Client: My target is a carboxypeptidase regulatory-like domain-containing protein from Flavobacteriaceae: MMKKLILLLCLALVSCDFNDGSNDDDLVCTAQFVYGLVVTVKDASTGEDLEGVTITAIDGEYEETLMESGPGPVVYLGAGERPGNYTLTIQKEGFQTIVSTFINVTADVCHVVPQELSFNLQPN

My starting design is a 73-residue minibinder: SNDPLYVNFGDPESMRDMVRRFRRFARRNRGTSLARDPARRFRRNYERIKRRQGGSPEADAFIEELERIVEEQ

What is the site like?

Consultant: The binder's strand and adjoining loop pair with the backbone of target Ala31 and Phe33. Helix 1 lies against target Tyr35 and the stretch from Thr65 to Gly70, while helix 2 covers the Phe33 ring. All structures and outcomes here are computed, with verdicts resting on predicted interface scores instead of measured affinities.

Client: Binder Arg28, in helix 1, forms a salt bridge with target Glu68. What does R28V do?

Consultant: It is predicted to diminish binding sharply, and no reliable binding mode emerges. Valine cannot form that bridge, which may help steady the starting design.

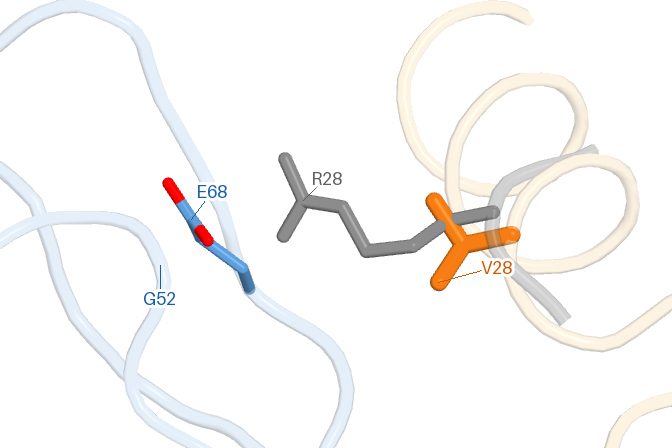
R28V overlaid on the earlier pose, with the old side chain gray, the new one orange, and target Gly52 and Glu68 blue. These views use one predicted model apiece and draw its polar contacts as dashes; the text goes by what most predictions agree on, which may be fewer bonds.

Client: What about F22L with F42A? Phe22 in helix 1 grazes target Met67, and Phe42 in helix 2 rests against target Phe33.

Consultant: That variant is far inferior by the score and cannot be placed with confidence. Lost hydrophobic bulk is a plausible cause, though neither mutation is tested alone.

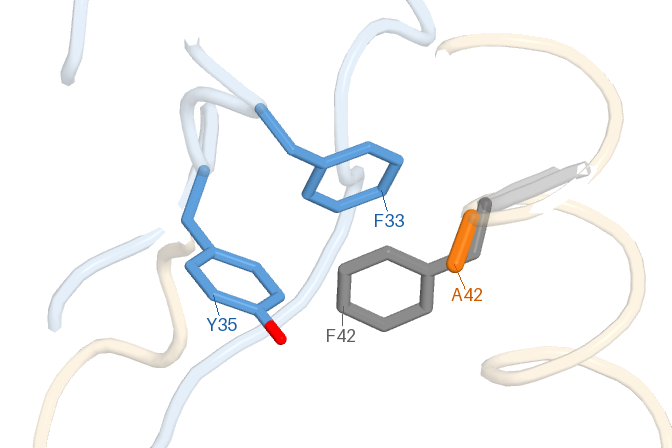
F42A overlaid on the earlier pose, with target Phe33 and Tyr35.

Client: Loop residue Phe9 lies along target Ala31, Gln32 and Phe33, with a backbone hydrogen bond to Ala31. How does F9I fare?

Consultant: Predicted binding falls steeply, leaving the pose uncertain. Branched isoleucine probably cannot cover this stretch as a flat ring does.

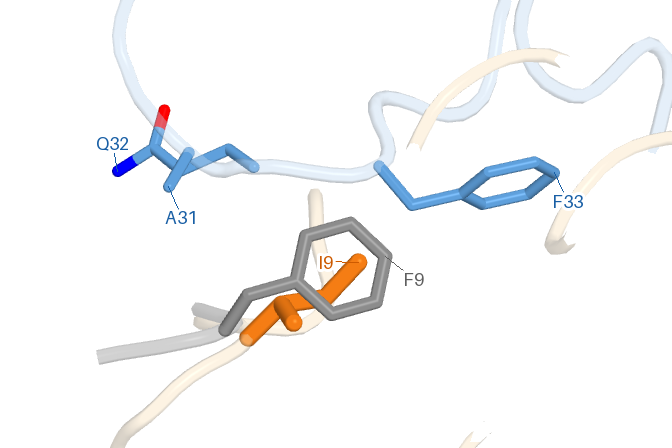
F9I beside target Ala31, Gln32 and Phe33.

Client: And N8D? That strand asparagine only brushes target Ala31 and Gln32.

Consultant: It is much inferior by the score, with no dependable pose. Such light contacts don't explain this, though added negative charge may suit an acidic target poorly.

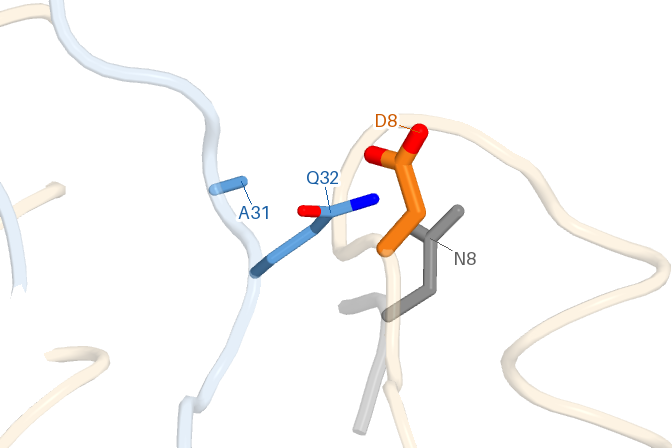
N8D beside target Ala31 and Gln32.

Client: Arg41 in helix 2 hydrogen-bonds to target Tyr62 and touches Phe33, Gly80 and Arg82. What happens with R41S?

Consultant: The mutation is predicted to diminish binding greatly, and the binder finds no convincing position. Serine is probably too short to span those partners.

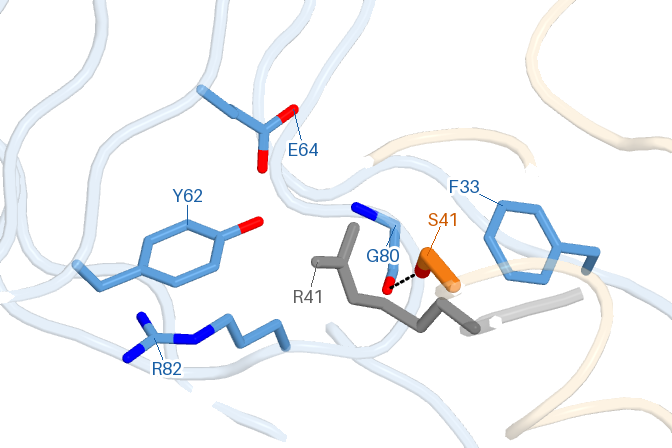
R41S with target Phe33, Tyr62, Glu64, Gly80 and Arg82.

Client: How about L5F with N8L? Loop residue Leu5 skims target Tyr35 and Val38, as Asn8 does target Ala31 and Gln32.

Consultant: The pair is far inferior by the score, so the starting design remains the incumbent. Without a trustworthy pose, the contacts offer no explanation.

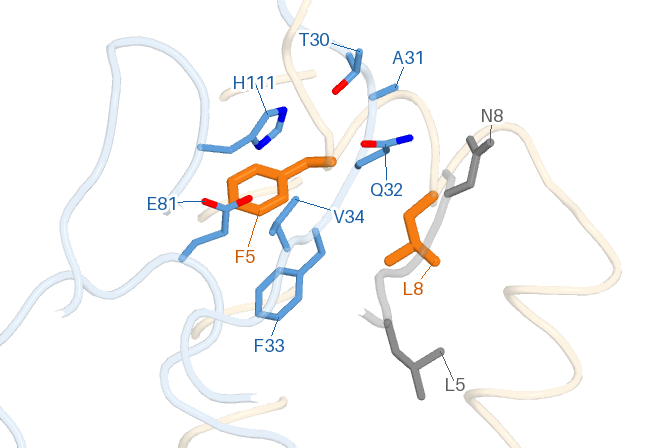
L5F and N8L overlaid on the earlier pose, with target residues including Ala31, Gln32 and Phe33.

Client: Binder Asp3 sits in a loop with no lasting target contact. Does D3S matter?

Consultant: It is predicted to boost binding, and this variant becomes the incumbent. Ser3 makes no lasting contact either, and binder Met18 loses target Met67, so contacts don't explain the gain. Less charge repulsion might.

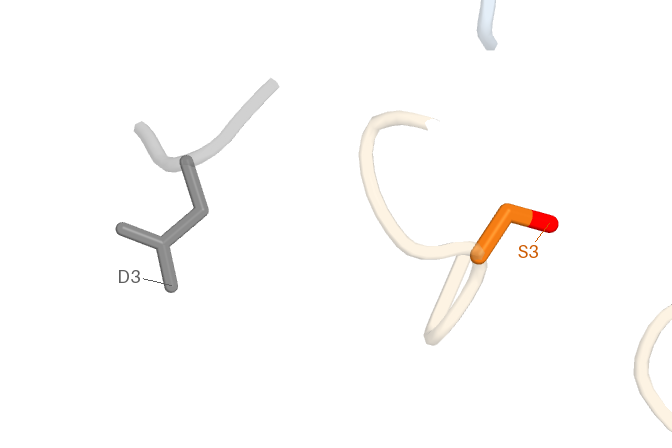
D3S, with the old binder overlaid on the new pose and no target residue close enough to draw.

Client: What does F42I do, where the binder's ring meets target Phe33?

Consultant: It is superior by the score and is carried forward. Ile42 still meets Phe33, suggesting that hydrophobic bulk suffices without a ring. Helix 1 contacts also shift: Arg28 adds a salt bridge to target Glu51, while Phe25 trades target Thr65 for Glu68.

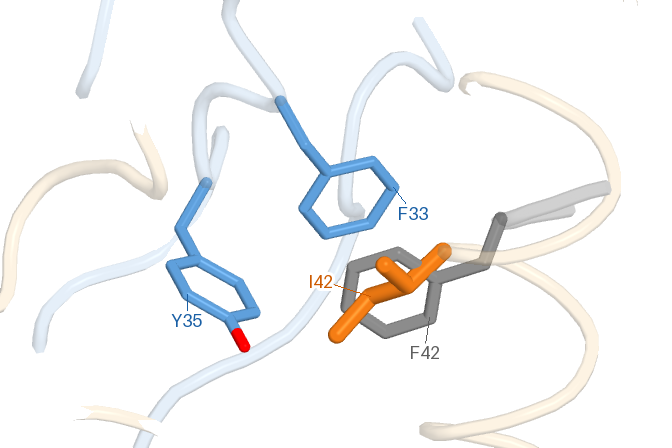
F42I beside target Phe33 and Tyr35.

Client: Binder Phe22 now leans on target Met67, and Arg28 bridges target Glu51 and Glu68. What of F22Y with R28N?

Consultant: The score is about level, and the incumbent stays. Tyr22 keeps the Met67 contact, while Asn28 loses both bridges. Binder Met18 and Arg21 gain packing against target Met67 and Ser69, perhaps compensating, so the bridges are not always essential.

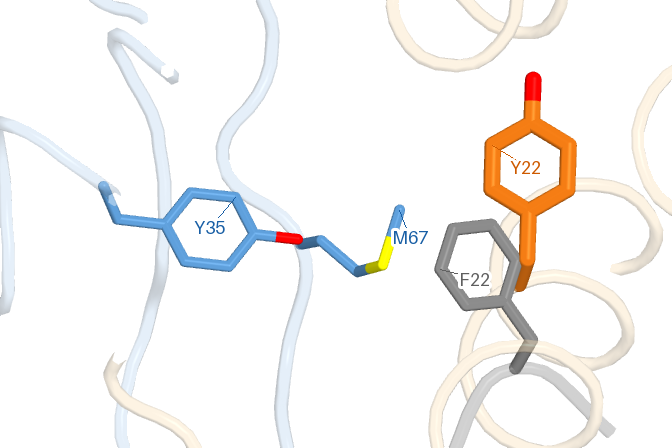
F22Y beside target Tyr35 and Met67.

Client: And N8V with R28Y? The incumbent's Asn8 sits against target Gln32, and its Arg28 has both bridges.

Consultant: Together they are predicted to diminish binding severely. Val8 makes only glancing contact, and Tyr28 has no steady partner. Since losing the bridges can be tolerated, I suspect position 8, but this variant doesn't isolate it.

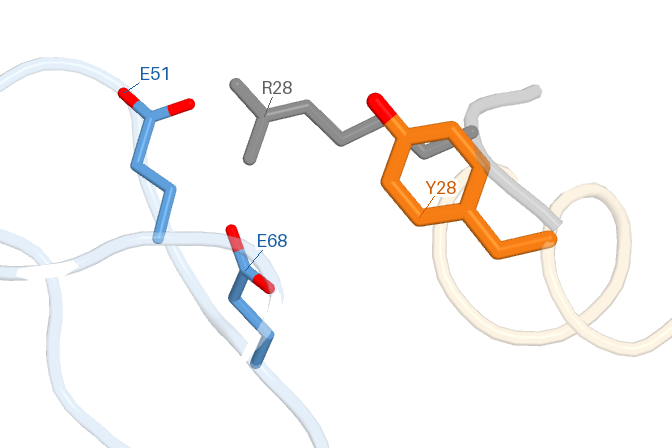
R28Y with target Glu51 and Glu68.

Client: What about L5R with P38E? Binder Leu5 now pairs with the backbone of target Tyr35 and touches Val38 and Glu116. Pro38, in helix 2, touches target Met67.

Consultant: This variant is superior by the score and takes over as incumbent. Arg5 keeps the backbone bond and Val38 contact while forming a salt bridge with Glu116. Binder Glu38 hydrogen-bonds to Tyr35, although it sits near the like charge of target Glu64. Either new polar link could account for the gain.

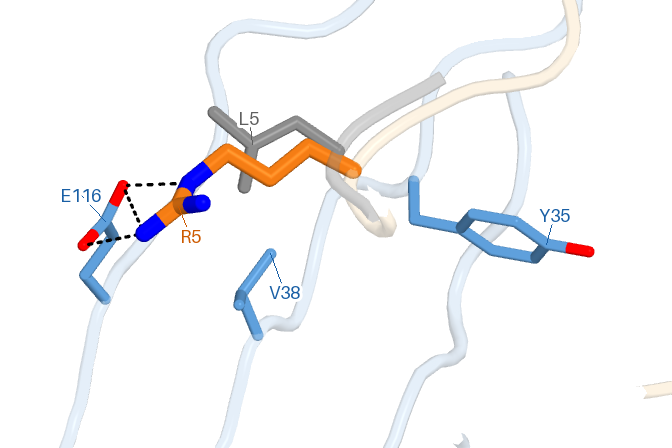
L5R with target Tyr35, Val38 and Glu116.

Client: Phe25 in helix 1 contacts target Met67, and Ile49 in helix 2 contacts target Ala31. How do F25V and I49H fare together?

Consultant: Predicted binding is essentially unchanged, so neither is kept. Both replacements retain those partners, which suggests some freedom in side-chain shape.

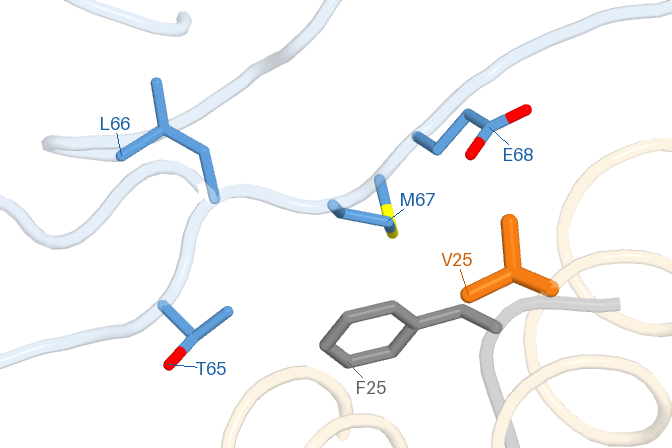
F25V with target Thr65, Leu66, Met67 and Glu68.

Client: In helix 2, Leu34 touches target Thr65 and Asn45 touches target Phe33. What comes of L34D with N45W?

Consultant: They are predicted to boost binding, and both join the incumbent. Asp34 hydrogen-bonds to Thr65. Trp45 lies against target Phe33 and Glu81 and hydrogen-bonds to the backbone of target Gln32. Broader coverage and the new bonds may both help, but the credit cannot be divided.

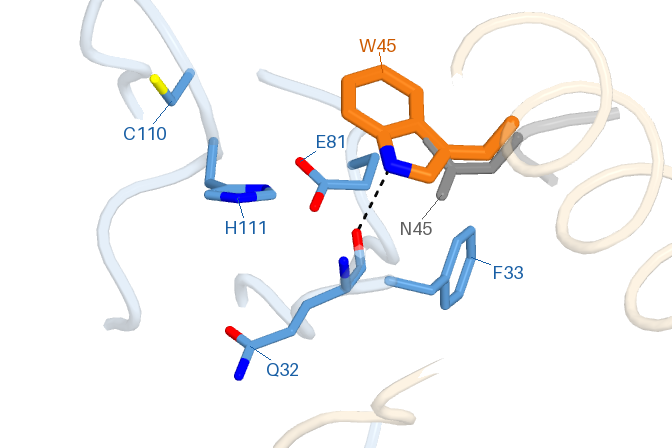
N45W with target Gln32, Phe33, Glu81, Cys110 and His111.

Client: Given those Trp45 contacts, what does W45H do?

Consultant: It roughly ties by the score, and Trp45 stays. Histidine keeps the same hydrogen bond and packing partners, so a smaller ring appears sufficient.

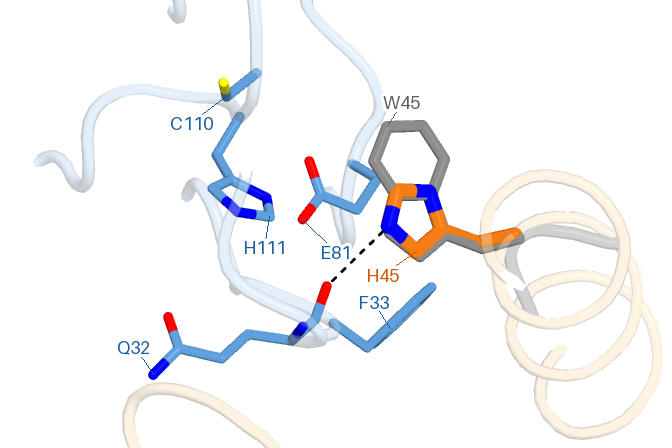
W45H with target Gln32, Phe33, Glu81, Cys110 and His111.

Client: And W45F, replacing that same tryptophan?

Consultant: Predicted binding holds about steady, leaving the incumbent in place. Phe45 loses the hydrogen bond but contacts target Phe33, Glu81 and His111. Ring packing, common to all three residues, probably matters more than that bond.

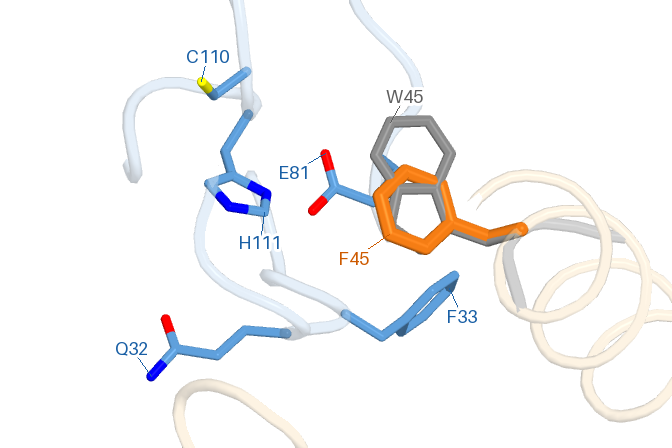
W45F with target Gln32, Phe33, Glu81, Cys110 and His111.

Client: Val7, in the binder's strand, pairs backbone to backbone with target Phe33. How does V7R compare?

Consultant: It is far inferior by the score. The backbone bond survives, but binder Phe9 loses target Phe33, Met18 loses target Tyr35, and Trp45 exchanges its hydrogen bond for extra packing. A long, charged side chain may disturb a spot suited to a compact, nonpolar one.

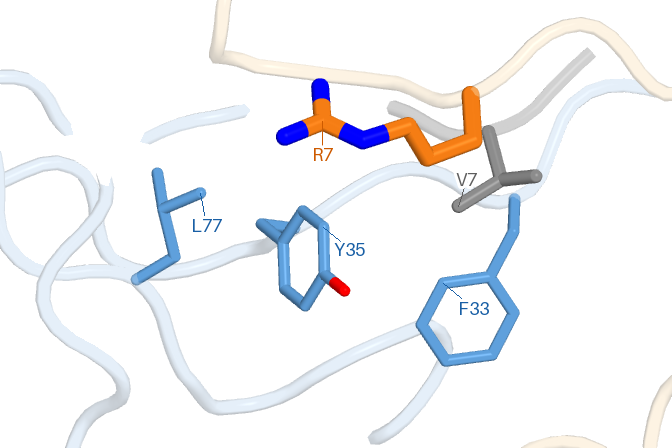
V7R with target Phe33, Tyr35 and Leu77.

Client: What about V7N with R24D? Val7 has that backbone pairing, and Arg24 in helix 1 hydrogen-bonds to the backbone of target Gly70.

Consultant: The pair is predicted to diminish binding drastically. The binder sits differently, and neither new residue holds a steady contact. Polarity at position 7, charge reversal at 24, or both could be responsible.

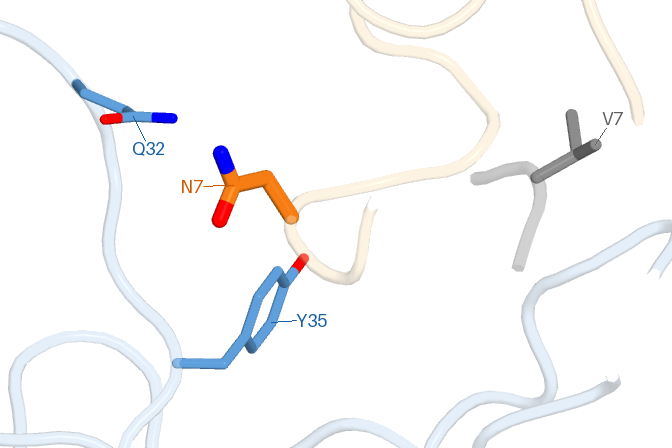
V7N, with the old binder overlaid on the new pose, near target Gln32 and Tyr35.

Client: Which design comes out best overall?

Consultant: The incumbent carrying D3S, L5R, L34D, P38E, F42I and N45W. It is far superior to the start by the score, and its interface is confidently predicted. Its sequence is: SNSPRYVNFGDPESMRDMVRRFRRFARRNRGTSDARDEARRIRRWYERIKRRQGGSPEADAFIEELERIVEEQ

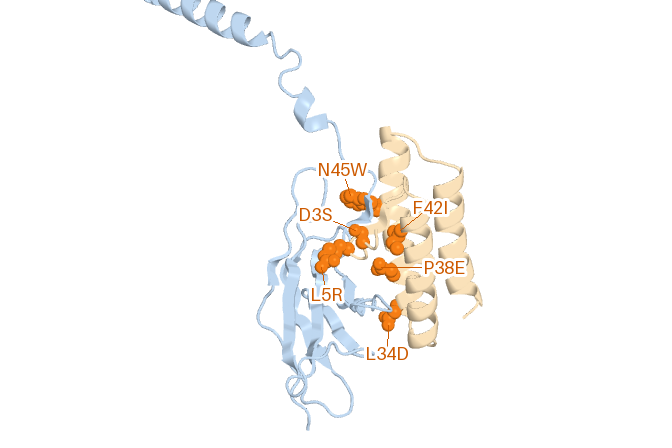
The final complex, with the target pale blue, the binder pale orange, and side chains that differ from the start as orange spheres.

Client: So what does this target want from a binder?

Consultant: The predictions favor backbone pairing from binder positions 5, 7 and 9 to target Tyr35, Phe33 and Ala31, with compact, nonpolar valine at 7, asparagine at 8 and an aromatic ring at 9. They also favor surrounding target Phe33 with a bulky hydrophobic residue at 42 and a ring at 45, while a long arginine at 41 reaches target Tyr62.

Around that core, binder Arg5, Asp34 and Glu38 offer polar links to target Glu116, Thr65 and Tyr35, respectively, though each is supported only as half of a pair of mutations. Binder positions 22, 25 and 49 appear more tolerant.

The predictions argue against charged or polar replacements at 7, aspartate at 3 or 8, and shrinking Phe9 or Arg41. Alanine at 42 is suspect, and removing Arg28's bridge to target Glu68 is risky, although one variant tolerates it.